Q: The target is a probable molybdenum cofactor guanylyltransferase from Bacillales: MESTMLLLAGGKSSRMGVNKALLRIGDEVNISRVASELAKVSQDVLIITNTFDDYRFLQLPLVADLHKDHGPLGGLHAGLTASKTNLHFLTACDMPFVSAAAINEIIGNYQPAFDAVIPEINGRIQPLFAVYHKSCLPVLAECLMRQELKMSHFLDKLAVKIIKENDFKLYHDDPEYFQHLFFNMNTMEDYQEAIHINQKGLHIKDGGHEL

The starting nanobody, numbered sequentially like the target, is: EVQLVESGGGVVQPGGSLRLSCAASGFTFSKNIMYWYRQAAGIERELIASITSLGTTYYVDSVKGRFTISRDNSENTMYLQMNSLRAEDTGLYYCAKHRRIYYSHSSSGPDGVGVWGQGTLVTVSS

Folding the sequences together gives this model.
Amino acid sequence: MESTMLLLAGGKSSRMGVNKALLRIGDEVNISRVASELAKVSQDVLIITNTFDDYRFLQLPLVADLHKDHGPLGGLHAGLTASKTNLHFLTACDMPFVSAAAINEIIGNYQPAFDAVIPEINGRIQPLFAVYHKSCLPVLAECLMRQELKMSHFLDKLAVKIIKENDFKLYHDDPEYFQHLFFNMNTMEDYQEAIHINQKGLHIKDGGHEL
Amino acid sequence: EVQLVESGGGVVQPGGSLRLSCAASGFTFSKNIMYWYRQAAGIERELIASITSLGTTYYVDSVKGRFTISRDNSENTMYLQMNSLRAEDTGLYYCAKHRRIYYSHSSSGPDGVGVWGQGTLVTVSS
């Protein structure tokens, strides 16, 4: 597999008052759990951050986002620029329960005619849990240069393949587990829910291959 | 009606050069990102180069340094200068325009991603 995992770790934590990447869920630091899942997909995992000291403990390559305050487009640009592969999976620490099986299903939907493969789950696109081809770089560079920083404006310029719940084996195999994969942690209430979800242990092994 | 017409293909020896053209009509060419794809026998179409409305370019590794994409917005024409041609460059070359979101359940499939020309054949033979 010739893909690079891009983990955005420069996110602002203003709504929670703490760095959600460094919160513990069970016995694991959130970003460590996410990075470990990414490592099951590819040996090429890049941490995109401007606070290297916070993440040196991961012992993974750290990449600076040179377009500071330009949101996720800046981070994606940094990751694609540093990468040696053509395919990339972008994620952030907002989704603590991501699985390698789900990531592999999204990657498996890539075809050379597209710049990106993006899930739409419960009617909402997931651009920070998606595949981006290196062909996105010129469009990213222009968006950053023009200060057109909305993700929607960027995506409108691309050939995008949208996949929905029904395109996932995981959804068919265990819909309840599937919904937990797309759980987003944005508030302290969400963090308490994440702890609760983790204590229940609702995980599908090997991406639903058991069915 | 959107139309893309490729031209400039032909037979060339390894190490040779060709210049492909894509004449566009039926849309605002200067505001669209434009793409070159190629299709070798038995293989799906693959992106090889793209150029944004502002002239920013992308190339896949296999052609980087050998191919140059360019555009002339006043003539509604995109070009692909192909140098140092190799046998593996043999195939049909298509230009394309994209602005379509494709849903995986669509009956259009990958061939419905954008608007395509008819293709121009490039043969690199020893």

A: All structures and binding effects here are model predictions, so experiments might show something different.

Q: How does binding shift, if at all, with the nanobody mutation L54→W?

A: It is predicted to shift downward. L54, in CDR2, rests against the target's E142 and R146, and with tryptophan there is no reliable pose. The large ring may be too bulky there.

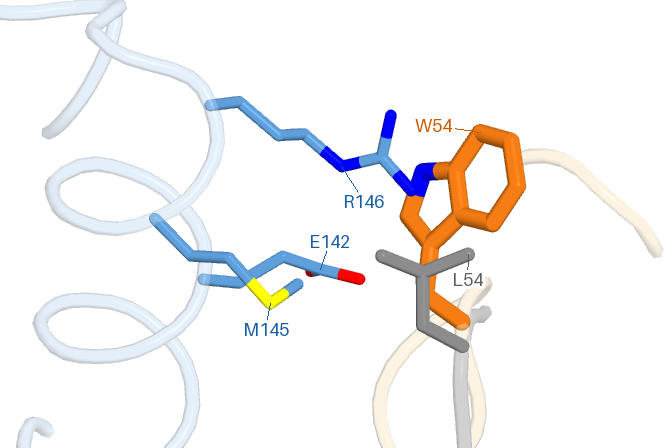
L54→W beside target E142, M145 and R146, with the old side chain gray, the new one orange and target residues blue. Dashes in these pictures mark polar contacts in a single prediction; the text follows the consensus of the predictions, so the two can differ.

Q: Do S53→F and S104→K together weaken or strengthen binding?

A: They are predicted to weaken it. S53 only grazes target E142, but S104, in CDR3, pairs backbones with target I162 and hydrogen-bonds to D167. The design cannot be placed confidently, and neither mutation can be blamed alone.

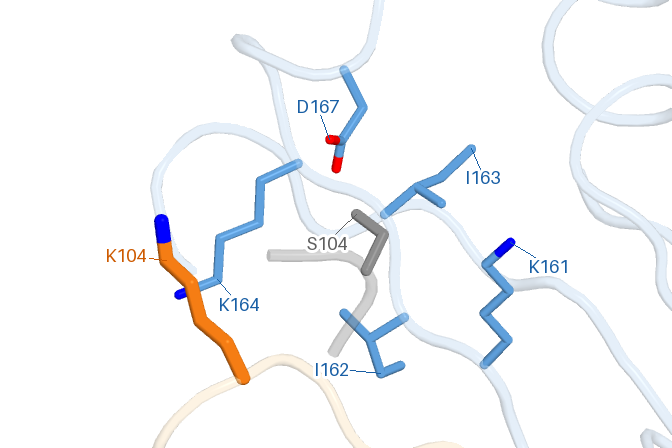
S104→K laid onto the earlier pose, near target K161, I162 and D167.

Q: Would the nanobody bind better or worse after L54→D?

A: Worse, the predictions suggest. Leucine's contacts with target E142 and R146 give way to an uncertain pose. Aspartate could attract R146, but repulsion from E142 may outweigh that.

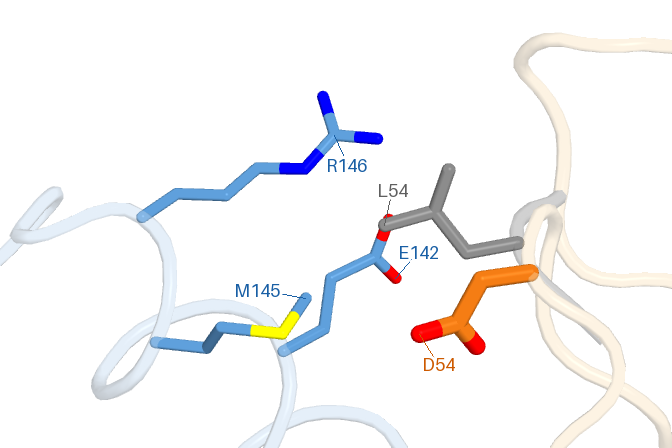
L54→D beside target E142, M145 and R146.

Q: What does Y35→E do to complex formation?

A: Complex formation is predicted to be disfavoured. Y35, in CDR1, hydrogen-bonds to target D115. Glutamate yields no dependable pose, plausibly because it replaces a hydrogen-bond donor with a negative charge facing another.

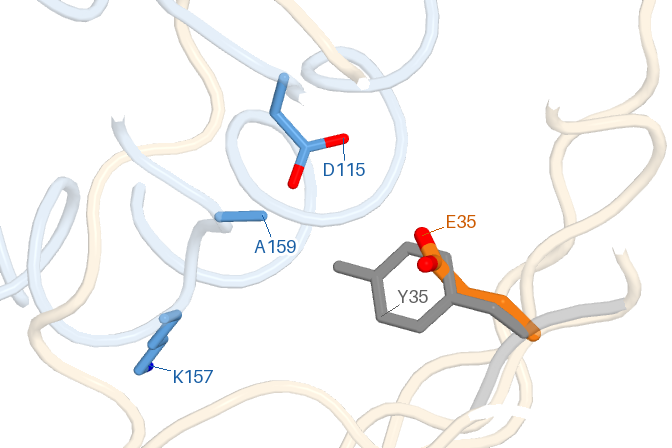
Y35→E laid onto the earlier pose, near target D115, K157 and A159.

Q: Is H98→P positive, negative or null for affinity?

A: Positive, by prediction, making this the best design so far. Proline sits against target A159, as histidine does. Elsewhere, Y35 gains packing with target D115 and Y102 with target V160, while S104 loses its hydrogen bond to target D167. Proline may help by restricting the shape of CDR3.

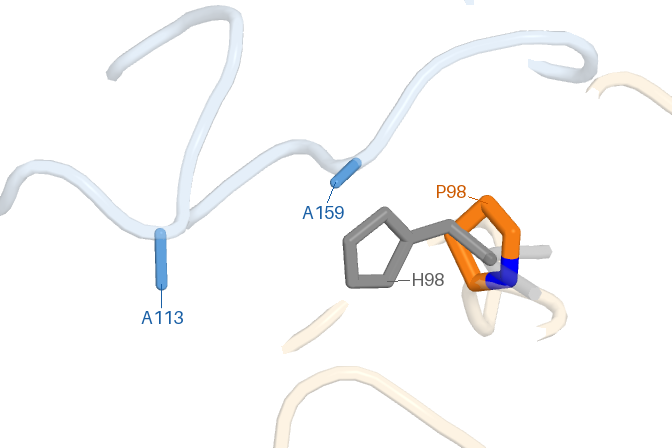
H98→P beside target A113 and A159.

Q: Relative to that P98 design, does S53→M give a tighter or looser binder?

A: Neither; predicted affinity is about the same, so serine stays. Serine brushes target E142 and R146, while methionine brushes E142 and K157. Y102 gains contact with target K161, but position 53 itself seems peripheral.

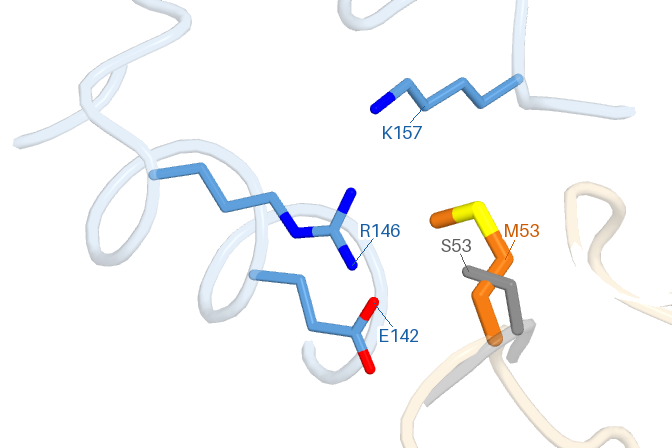
S53→M beside target E142, R146 and K157.

Q: How does binding shift, if at all, with G114→I?

A: It shifts sharply upward in the predictions, and I114 joins P98 in the best design so far. Glycine has no steady contact, whereas isoleucine lies against target A113 and A159, probably covering their nonpolar surface. P98, P110 and V113 gain contacts with target L158, Q111 and V160, respectively, though Y35 and Y102 lose the packing gained with P98.

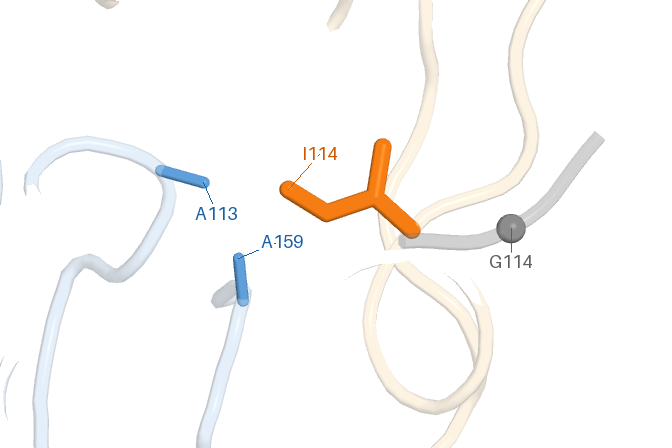
G114→I beside target A113 and A159.

Q: Does V113→L weaken or strengthen binding?

A: It greatly weakens predicted binding. The nanobody's V113 nestles among target F114, A159, V160 and K161, and leucine leaves no trustworthy pose. Both are hydrophobic, so the likely problem is size or branching in a snug site.

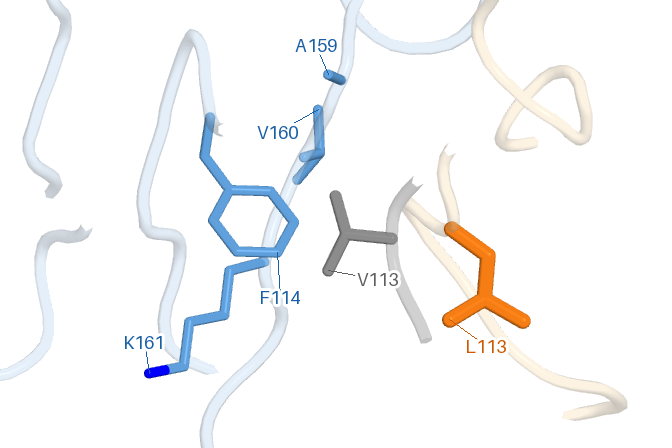
V113→L beside target F114, A159, V160 and K161.

Q: Would the nanobody bind better or worse after Y35→F?

A: Far worse, according to the predictions. Y35 now touches target A159 and hydrogen-bonds to both its backbone and target D115. Phenylalanine lacks only the hydroxyl, yet the pose becomes uncertain, which suggests those bonds matter greatly.

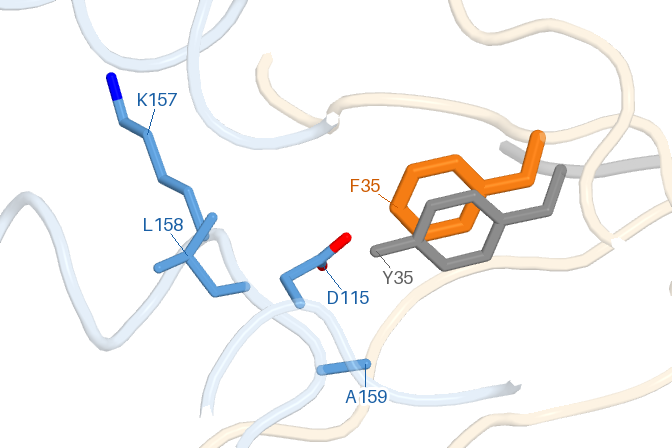
Y35→F beside target D115, K157, L158 and A159.

Q: What do L54→H and I114→V together do to complex formation?

A: Complex formation is predicted to be favoured, and both enter the best design so far. Leucine at this stage contacts only target E142, while histidine also reaches R146. Valine merely skims target A113 and A159, where isoleucine packs. S104 gains packing with target I162 and hydrogen bonds to the backbone of V160 and I162. Neither mutation appears alone, so the credit cannot be divided.

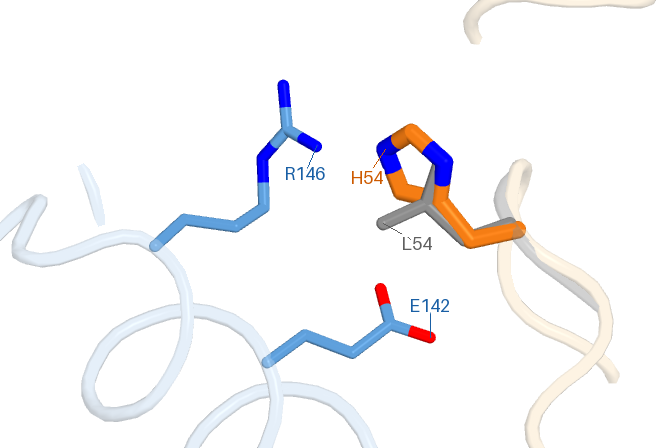
L54→H beside target E142 and R146.

Q: Is P98→A positive, negative or null for affinity?

A: Strongly negative, as modelled. Proline touches target L158 and A159, while alanine keeps only A159. Y35 also loses its hold on A159, and framework L47 loses a backbone hydrogen bond with target P112. The proline ring may therefore help position the wider interface.

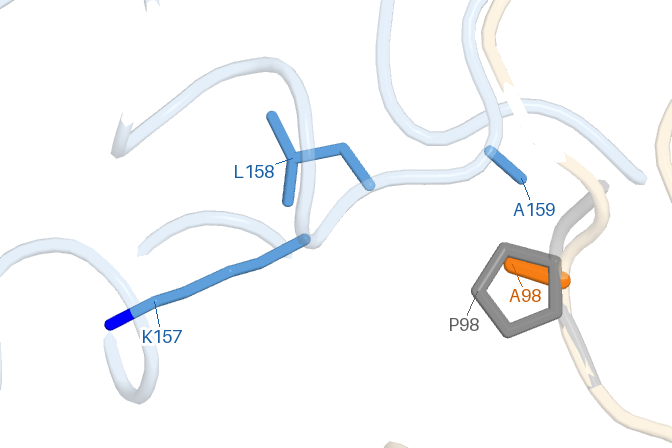
P98→A beside target K157, L158 and A159.

Q: Relative to the best design so far, does S104→D give a tighter or looser binder?

A: A much looser one is predicted. Serine touches target I162 and hydrogen-bonds to the backbone of V160 and I162, whereas aspartate makes no lasting contact. Nearby S106 also loses hydrogen bonds to target K161, I162 and D167. A small hydroxyl probably suits this strand better than a charged group.

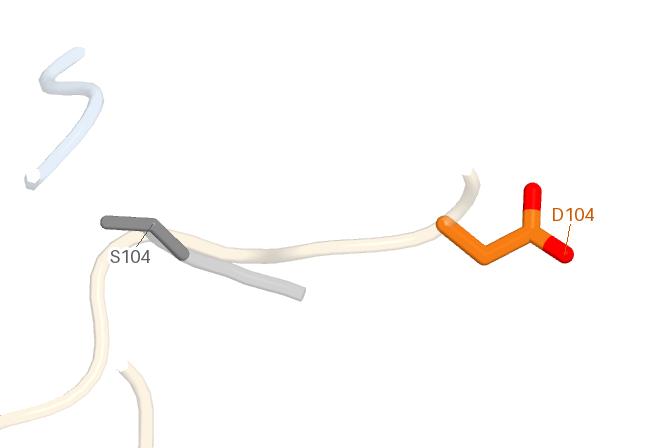
S104→D, with the old binder laid onto the new pose.

Q: How does binding shift, if at all, with Y58→A?

A: Predicted binding drops steeply. Y58, in CDR2, lies across K134, S135 and P138 on a target helix. Alanine gives no convincing pose, presumably because a methyl group cannot cover the same surface.

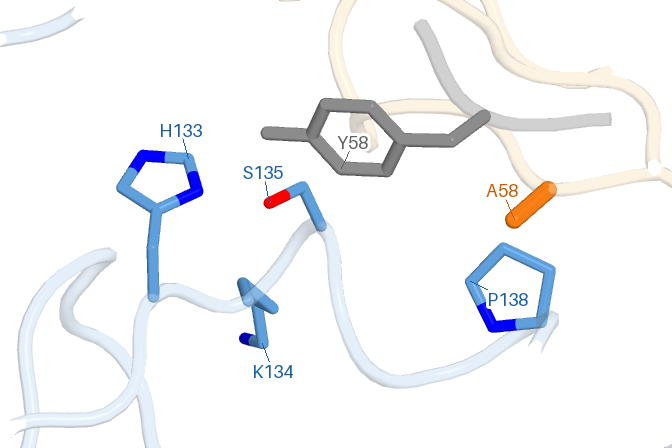
Y58→A beside target H133, K134, S135 and P138.

Q: Do T56→K and S104→W together weaken or strengthen binding?

A: They are expected to weaken it greatly. T56 contacts target P138 and hydrogen-bonds to E142, while S104 holds target V160 and I162. The design has no reliable pose. Either larger side chain could crowd its site, but their effects cannot be separated.

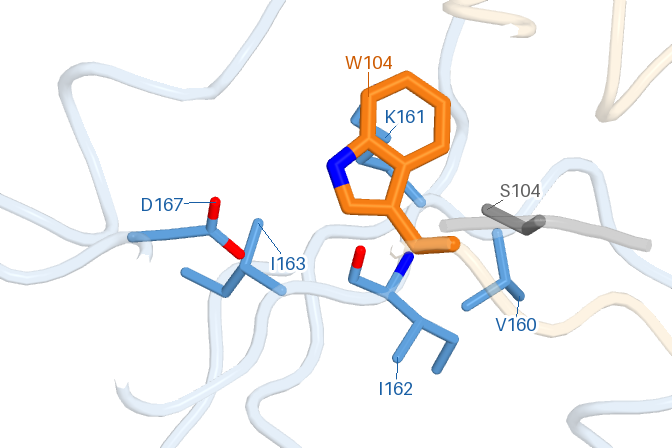
S104→W laid onto the earlier pose, near target V160, K161, I162 and D167.

Q: Would the nanobody bind better or worse after S108→W?

A: Much worse, by prediction. The S108 backbone hydrogen-bonds to target K161, while tryptophan finds no stable contact. S104 also lets go of target I162, and T56 loses packing with target E142. Since the original bond comes from the backbone, the added bulk may act by reshaping the loop.

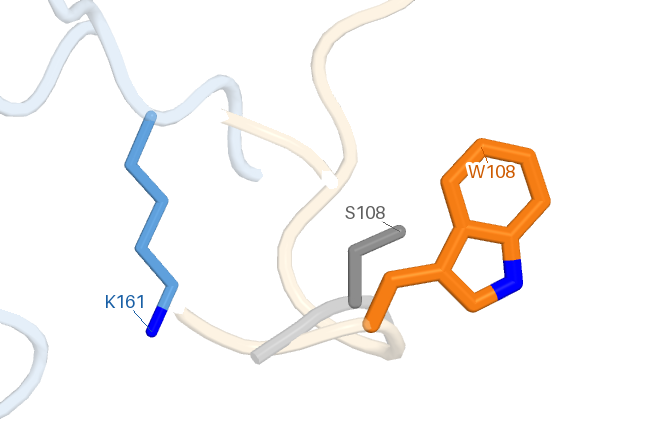
S108→W beside target K161.

Q: What do T52→K and S104→F together do to complex formation?

A: Complex formation is predicted to be strongly disfavoured. T52 meets target P138 and hydrogen-bonds to E142, and S104 bonds to the target's strand. With both replaced, the pose is unresolved. Crowding may outweigh any attraction between lysine and E142, though either mutation could be responsible.

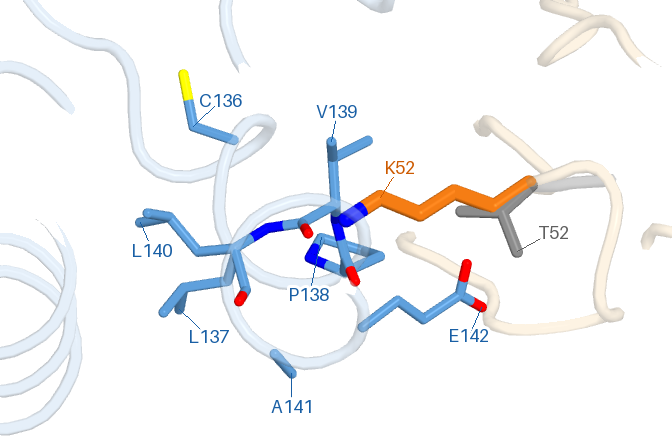
T52→K laid onto the earlier pose, near target P138, V139 and E142.

Q: Which design ranks best overall?

A: The one carrying L54→H, H98→P and G114→V, which has a confidently modelled interface and is predicted to bind far better than the start: EVQLVESGGGVVQPGGSLRLSCAASGFTFSKNIMYWYRQAAGIERELIASITSHGTTYYVDSVKGRFTISRDNSENTMYLQMNSLRAEDTGLYYCAKPRRIYYSHSSSGPDGVVVWGQGTLVTVSS

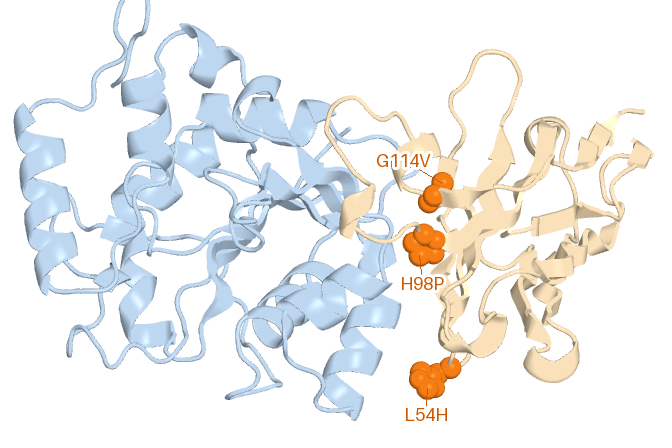
The whole final complex, with the target pale blue, the nanobody pale orange and side chains that differ from the start as orange spheres.

Q: What does this target want from a binder?

A: Along the target's helical surface from K134 to R146, the predictions favour a broad aromatic ring at nanobody position 58 and small hydrogen-bonding threonines at 52 and 56, facing target E142. Histidine fits at 54, at least alongside V114, while tryptophan and aspartate fare poorly. Position 53 tolerates methionine.

At the target's loop from Q111 to D115, they favour tyrosine at 35, whose hydroxyl links target D115 and the A159 backbone. Framework Y37 and L47 add hydrogen bonds to that loop's backbone.

Around target A159, they favour closely fitting nonpolar residues: proline at 98, valine at 113, and isoleucine or valine over glycine at 114. Along the target's strand from V160 to I163, they favour a CDR3 that hydrogen-bonds through S104, S106 and S108.

The predictions argue against removing the Y35 hydroxyl, trimming Y58 or P98 to alanine, enlarging V113, or placing aspartate at 104 or tryptophan at 108. Lysine at 52 or 56 and large residues at 104 also look unfavourable, though that evidence comes only from paired mutations.